The target is a SigE family RNA polymerase sigma factor from Nakamurella.

Target sequence: MEFEVFVQREIAGLTRFAGVLTGDRQLAHDVLADALIAAHARWSRIATLDHPLAYVRRMVTTTFLADRRKVTRRRTDPTDDPTMLDQAVPDPSETVQRRDETSRLLALLPDRQRAALVLRYYLDLPDPAIADVLGCAPATVRSHISQALAALRAGSERRLS

Starting minibinder sequence: SEKERLEKKAEDLKEDIQENKEFLKYIEKKAEEAGDSSGSYGLLIKILKLYIKDVKKDLKETMEEIEKL

Folding the sequences together gives this model.
């Protein structure tokens, strides 16, 4: 299967996956672009795998987690850049956040908790597979998912009540 | 109902178009700023444009089906 055909087939799902995984649309674009460029460079090998889509999703996830490590290490101060706040909040009347009470709740989770939850419920992966993607023990995956679900339940109850 | 199903499909297609237009603009901007010596940005731009065109066609057909109900 040619790379162009693969991307045409899968881009809708990959875009949604990157969005829910990263919790930030611009970061999702960065991560997805980098992952697709890396996948293109290796496509002759990836195309021979039993599950090329699963491999590309892993690339998106590991790219995201590696990028978050770099951002964390480069910041010596917490997020106090007033330029980022000014740029990150465009005119609210023109920025329509329509879907996504669920997406907003997900964006509030720590990165690894959100990744574990997305891999479990968006991709239906079992704990050992999630552990392999995240580079942690399966017990850690269960802890991440339990904490993520508790946080979502608490956030949902406040909004409904 | 079938009308409600088709209306949901049309809404999903509109969101898909919008999301991928934003990704396309992002890729176009990166290609201008960073250059595209490997051709990877150019390839992604071509693929995204074809994809968006296909989804717009699907949306048009879906809207025509809704109108017939």
């Amino acid at each position: 299967m040619e790379f162009e055909v693969f991307v045409q087939r899968e881009i809708a799902g990959l875009t949604r996956f990157a969005g829910v995984l990263t919790g930030d649309r611009q970061l999702a674009h960065d991560v997805l672009a980098d992952a697709l460029i890396a996948a293109h460079a290796r496509w002759s090998r990836i195309a021979t795998l039993d599950h090329p889509l699963a491999y590309v999703r892993r690339m998106v996830t590991t790219t995201f987690l590696a990028d978050r490590r770099k951002v964390t290490r480069r910041r010596t101060d917490p997020t106090d850049d007033p330029t980022m706040l000014d740029q990150a909040v465009p005119d609210p009347s023109e920025t329509v956040q329509r879907r996504d009470e669920t997406s907003r709740l997900l964006a509030l989770l720590p990165d690894r908790q959100r990744a574990a939850l997305v891999l479990r419920y968006y991709l239906d992966l079992p704990d050992p597979a999630i552990a392999d993607v995240l580079g942690c023990a399966p017990a850690t995956v269960r802890s991440h998912i339990s904490q993520a679900l508790a946080a979502l339940r608490a956030g949902s109850e406040r909004r409904l009540s | 109902s079938e009308k409600e199903r088709l209306e949901k499909k049309a809404e999903d297609l509109k969101e898909d178009i919008q999301e991928n237009k934003e990704f396309l603009k992002y890729i176009e901007k990166k290609a201008e700023e960073a250059g595209d010596s490997s051709g990877s940005y150019g390839l992604l731009i071509k693929i995204l444009k074809l994809y968006i065109k296909d989804v717009k066609k699907d949306l048009k057909e879906t809207m025509e089906e809704i109108e017939k109900l």

Every structure and binding outcome here is a computed prediction, and none has been measured.

## Mutant 1

What happens when the starting binder, the initial reference, has Tyr41 changed to Thr and Tyr51 to Val?

The modelled interaction gets weaker, so the reference stays. Tyr41 rests on target Ile37 and Tyr51 on target Ile11, whereas the mutant cannot be placed reliably. Shorter side chains may fail to reach these hydrophobic residues, though either replacement could be responsible.

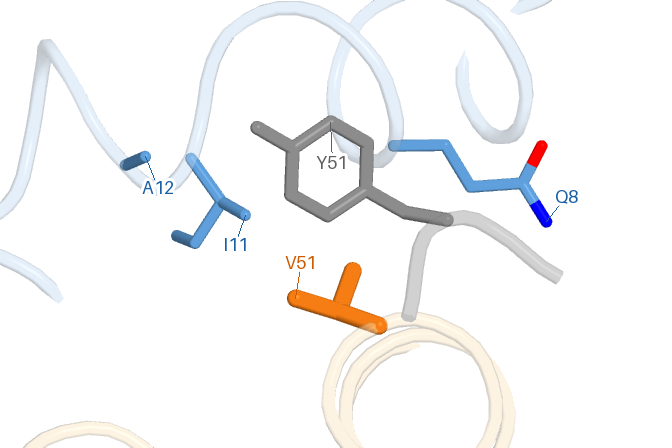
Tyr51 to Val near target Gln8, Ile11 and Ala12, with the old side chain gray, the new one orange and target residues blue. Throughout, dashed lines are the polar contacts of just the one model drawn; the discussion ignores those that don't recur across predictions.

## Mutant 2

How does the binder respond to Lys8 to Arg with Ser38 to Thr?

The pair is predicted to be neutral and is not kept. Lys8 sits near the like charge of target Arg99, while Arg8 has no lasting contact. In the binder's loop, Thr38 gains a glancing contact with target His40.

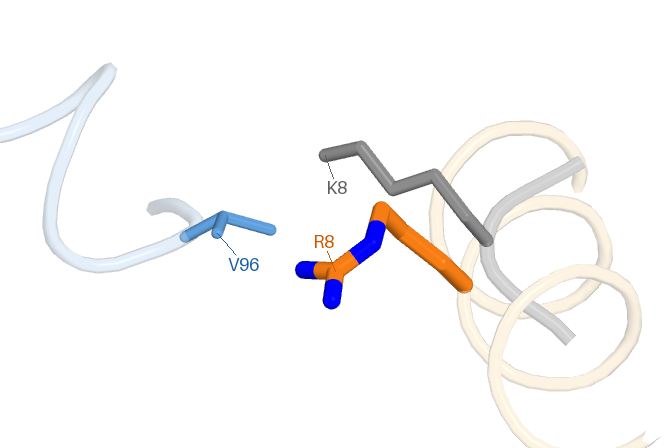
Lys8 to Arg, with target Val96.

## Mutant 3

What follows from Asn20 to Ser and Phe23 to Ser in the binder's first helix?

This mutant is a poorer predicted binder. In the reference, Asn20 hydrogen-bonds to target Thr15, and Phe23 nestles among target Ile11, His29, Leu32, Ala33 and Leu36. The mutant's position is uncertain, but a small, polar serine probably leaves that largely hydrophobic patch unfilled.

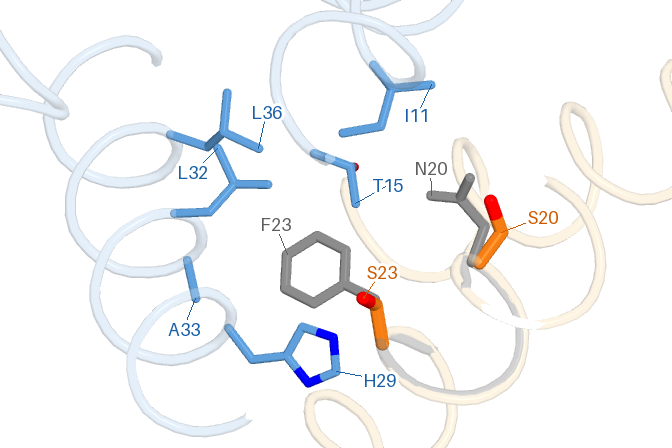
Phe23 to Ser and Asn20 to Ser, overlaid on the reference pose, with target Thr15, His29 and Leu32.

## Mutant 4

What about Glu11 to Trp together with Phe23 to Trp?

The combination is predicted to be deleterious. Binder Glu11 has no steady contact to lose, while Phe23 is closely surrounded by the target. Tryptophan may be too bulky there, although no dependable model of the complex confirms it.

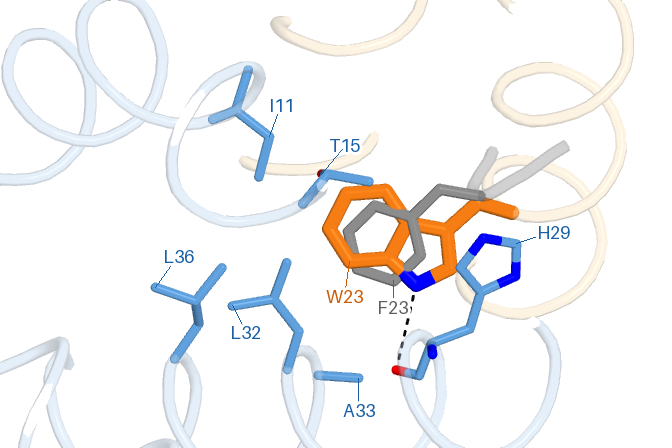
Phe23 to Trp among target Ile11, His29, Leu32 and Leu36.

## Mutant 5

How do Glu19 to Ala and Asn20 to His, neighbours in the first helix, affect the binder?

It is expected to be a far stronger binder and becomes the reference. Glu19 touches target Thr15, forms a salt bridge with Arg25 and hydrogen-bonds to His29, whereas Ala19 only grazes His29. His20 keeps Asn20's hydrogen bond to target Thr15 and also lies against Ala12 and Thr15. A ring that both packs and hydrogen-bonds may suit this spot, and alanine favors helices, but their contributions cannot be separated.

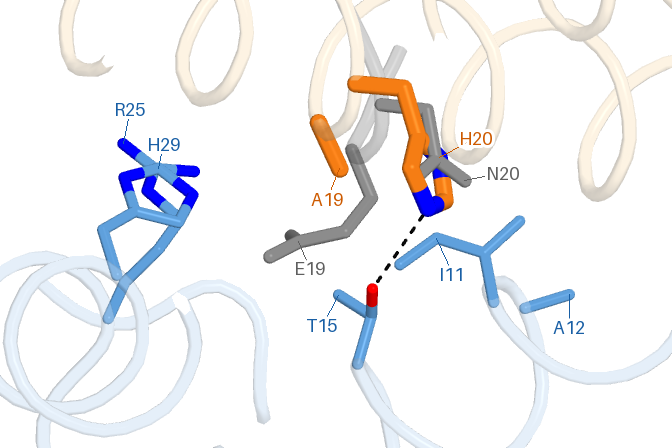
Asn20 to His and Glu19 to Ala, with target Ala12, Thr15, Arg25 and His29.

## Mutant 6

What is the effect of Phe23 to Tyr with Tyr41 to Trp?

The modelled interaction weakens. Tyr23 still meets target His29 and Leu32 and hydrogen-bonds to the Ala33 backbone, but lacks Phe23's packing against Ala33 and Leu36. Trp41 adds target Ala33 to the existing Ile37 contact, while binder Glu15 loses its salt bridge to target Arg99. The added hydroxyl may shift the ring at position 23 from its hydrophobic seat.

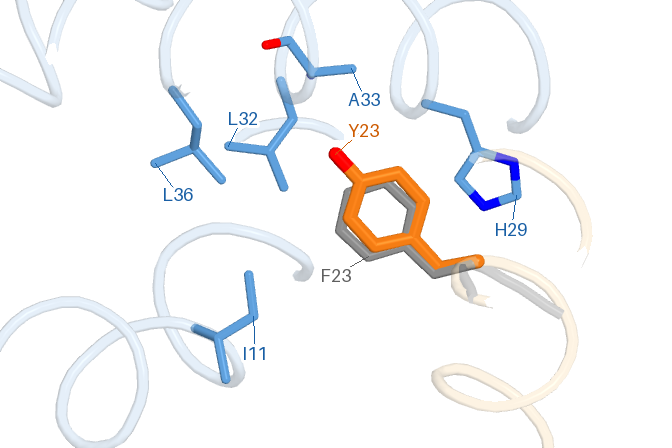
Phe23 to Tyr near target His29, Ala33 and Leu36, with the old binder overlaid on the new pose.

## Mutant 7

Where do Ile27 to Tyr and Val55 to Lys leave the design?

It is a much poorer predicted binder. Ile27 in the first helix sits against target Ala33, Val55 in the second has no stable target contact, and the mutant has no convincing placement. Tyrosine could crowd the interface, or lysine could disturb the binder's own fold.

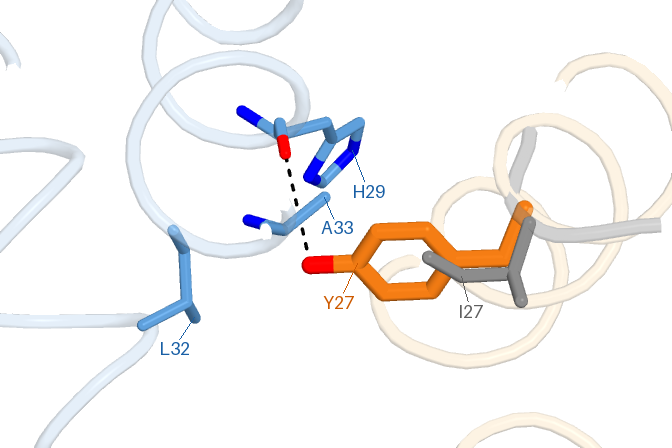
Ile27 to Tyr beside target His29, Leu32 and Ala33.

## Mutant 8

What comes of Phe23 to Val combined with Ser40 to Thr?

Together they are predicted to be severely damaging. Val23 retains target His29 and Ala33 but no longer reaches Leu32 or Leu36. Thr40 preserves serine's contact with target Ile37 and its hydrogen bond to His40. Among other shifts, binder Tyr26 moves its hydrogen bond from target Asp30 to Asp34. Losing the leucine contacts is a plausible cause.

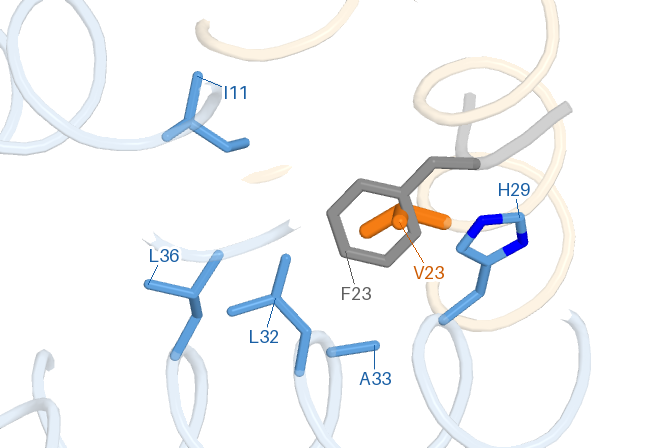
Phe23 to Val, with target His29, Leu32, Ala33 and Leu36.

## Mutant 9

How does a binder with Glu15 to His and Phe23 to Pro fare?

The modelled interaction gets far weaker. The replacements remove Glu15's salt bridge to target Arg99 and the ring that reaches target Leu32 and Leu36, and no trustworthy pose emerges. Proline, lacking a backbone amide hydrogen, may also distort the first helix.

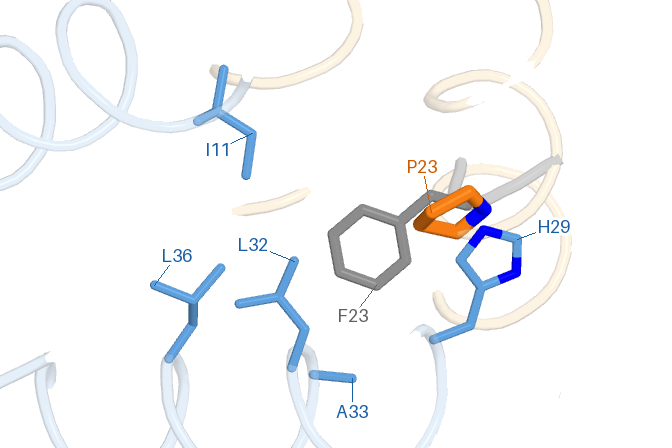
Phe23 to Pro, overlaid on the reference pose, with target His29, Leu32 and Leu36.

## Mutant 10

What results from Glu15 to Trp and Glu22 to Leu?

This is expected to be a much weaker binder. These first-helix glutamates form salt bridges with target Arg99 and Arg25, respectively, which neither uncharged replacement can do. The lost charge pairing may contribute, but the mutant's arrangement is too uncertain to tell.

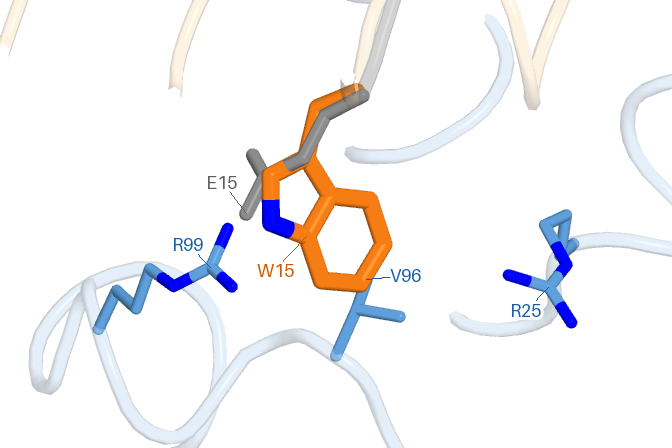
Glu15 to Trp, overlaid on the reference pose, with target Arg25, Val96 and Arg99.

## Mutant 11

What if Phe23 to Asp accompanies Tyr41 to Trp?

The pair is predicted to be highly deleterious. Phe23 and Tyr41 cover a hydrophobic stretch including target Leu32, Leu36 and Ile37, and their replacements cannot be located with confidence. Mutant 6 also carries Trp41 and suffers less, so aspartate appears worse than tyrosine at position 23, probably because burying a charge is costly.

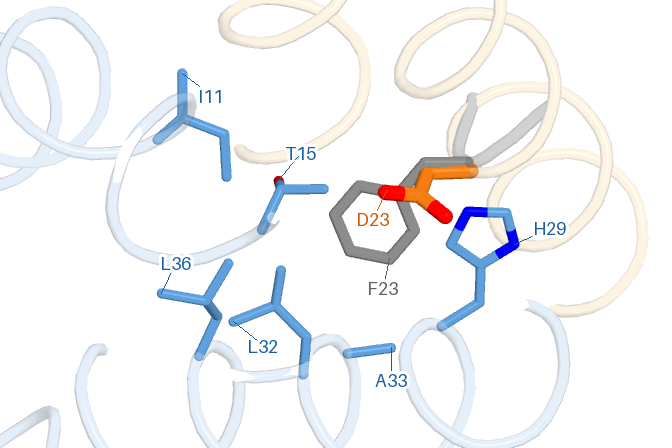
Phe23 to Asp, overlaid on the reference pose, with target Leu32, Ala33 and Leu36.

## Mutant 12

What do Gln18 to Val and Leu50 to Gln do?

They are predicted to be beneficial, and this mutant becomes the reference. Neither residue at position 18 steadily touches the target. In the second helix, Leu50 only brushes target Gln8, while Gln50 settles against it. A polar amide may be a better neighbour for that glutamine, though Val18 could contribute indirectly.

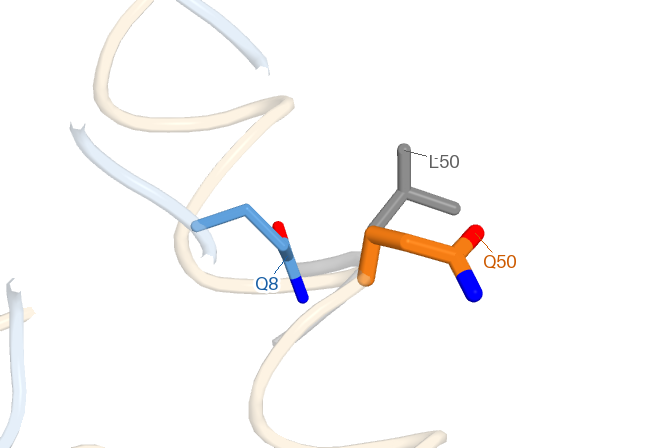
Leu50 to Gln beside target Gln8.

## Mutant 13

How do Glu22 to Leu and Lys30 to Met, both in the first helix, turn out?

The result is a poorer predicted binder. Leu22 lies against target Arg25 but cannot replace Glu22's salt bridge. Met30 loses lysine's faint contact with target Asp30, and binder Gln50 no longer rests on target Gln8. Complementary charges seem to suit this part of the target better than hydrophobic groups.

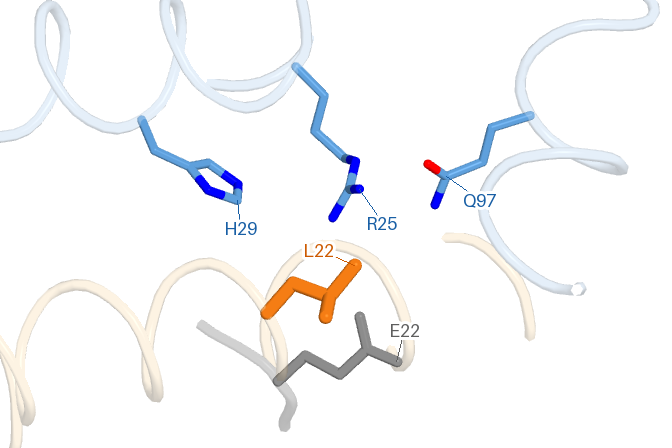
Glu22 to Leu, with target Arg25, His29 and Gln97.

## Mutant 14

What happens with Glu15 to Leu and Leu48 to Tyr?

The modelled interaction weakens sharply. In the reference, Glu15 only skims target Arg99, as Leu48 does target Ile11, and the mutant yields no reliable complex. Such light contacts do not explain the drop, although tyrosine might be too large for position 48.

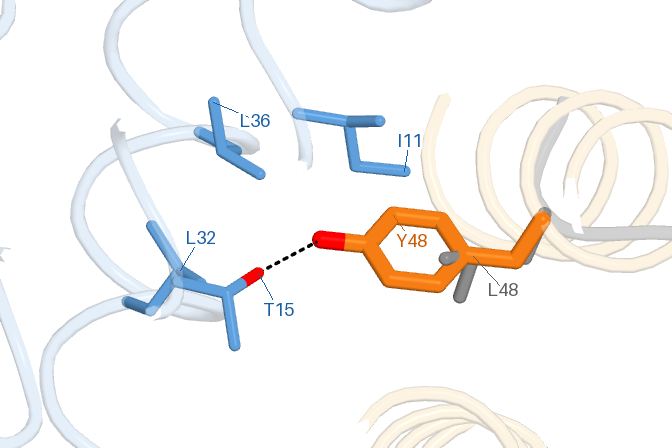
Leu48 to Tyr near target Ile11, Thr15, Leu32 and Leu36.

## Mutant 15

How does the binder take Glu15 to Arg with Ile47 to Val?

These replacements are predicted to be tolerated, with no clear change, and are not carried forward. Arg15 puts a positive charge near target Arg99, suggesting that an acid is not essential there. In the second helix, Val47 keeps isoleucine's contacts with target Glu4 and Val7 and trades Phe3 for Gln8.

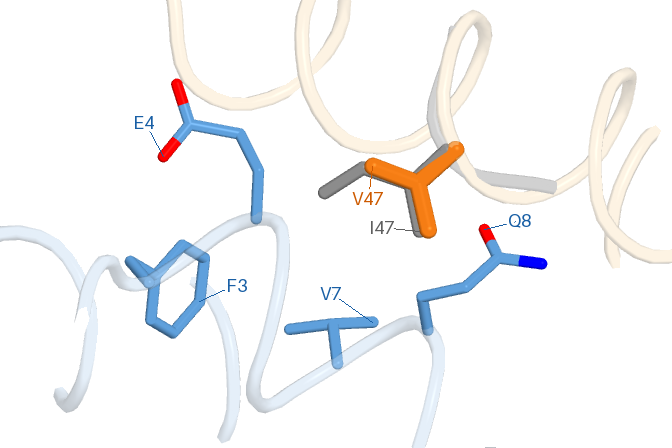
Ile47 to Val, with target Phe3, Glu4, Val7 and Gln8.

## Mutant 16

What is the outcome of Glu15 to Ile plus Tyr51 to Met?

The mutant is expected to be a far weaker binder. Glu15 has only a marginal contact with target Arg99 and Tyr51 leans on target Ile11, but the new contacts cannot be established. As in mutant 1, losing the ring at position 51 may matter, though neither mutant isolates it.

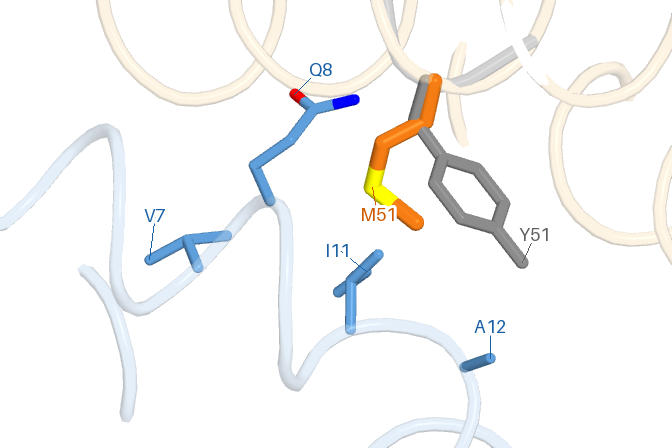
Tyr51 to Met, overlaid on the reference pose, with target Val7, Gln8, Ile11 and Ala12.

## Mutant 17

What follows from Tyr26 to Val and Tyr41 to His?

The modelled interaction gets stronger, and both replacements are kept. Val26 stays against target His29 but gives up tyrosine's packing and hydrogen bond with Asp30, while His41 maintains the contact with target Ile37. Elsewhere, the binder's Ala19 backbone gains a hydrogen bond to target His29, Phe23 regains target Leu36, and Lys30 meets target Asp30. Binder Ile27 and Gln50 lose their packing against target Ala33 and Gln8. The smaller side chains may let the binder settle more favorably.

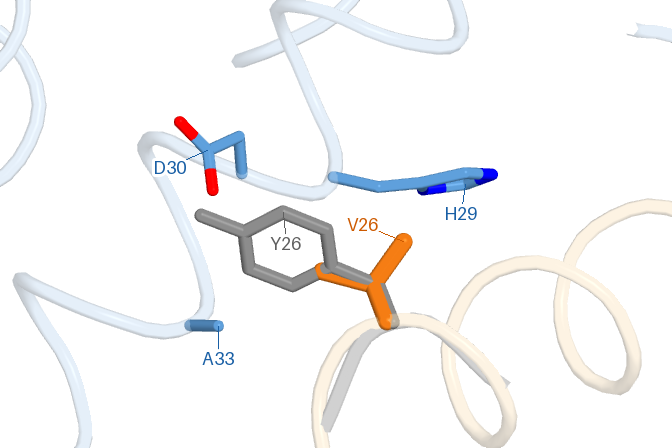
Tyr26 to Val near target His29, Asp30 and Ala33, with the old binder overlaid on the new pose.

## What the target wants

Mutant 17 is the best design overall and a far better predicted binder than the start. It carries Gln18 to Val, Glu19 to Ala, Asn20 to His, Tyr26 to Val, Tyr41 to His and Leu50 to Gln, and its interface is modelled with confidence.

Final sequence: SEKERLEKKAEDLKEDIVAHKEFLKVIEKKAEEAGDSSGSHGLLIKILKQYIKDVKKDLKETMEEIEKL

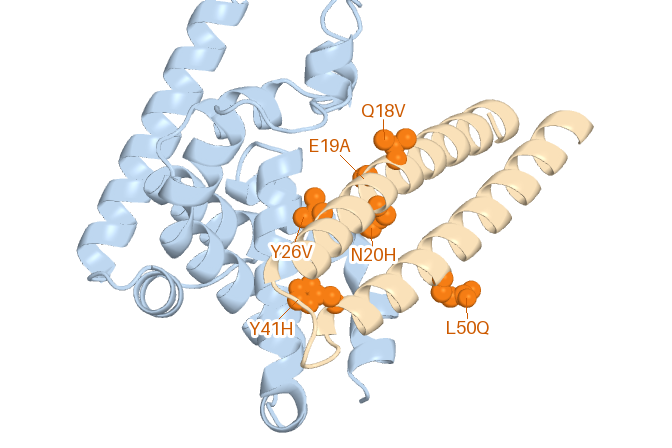
The final complex, with the target pale blue, the binder pale orange and side chains that differ from the start as orange spheres.

On the binder's first helix, the predictions favor Phe23 against target Ile11, His29, Leu32, Ala33 and Leu36. Around it they favor a hydrogen-bonding His20 at target Thr15, compact Ala19 and Val26 beside target His29, and complementary charges: Glu22 for target Arg25, and Lys30 for target Asp30 and Asp34.

On the second helix, they favor aliphatic residues at positions 43, 44 and 47 over the surface around target Phe3, Val7 and Leu36, and aromatic Tyr51 on target Ile11. Binder Ser40 and His41 cover target Ile37, with the serine hydrogen-bonding to target His40.

The predictions disfavor smaller, larger or more polar residues in place of binder Phe23, leucine at 22, tyrosine at 27 or 48, hydrophobic residues at 15, and loss of the ring at 51. Because every replacement comes paired with another, these preferences are inferences, with the most consistent evidence at position 23.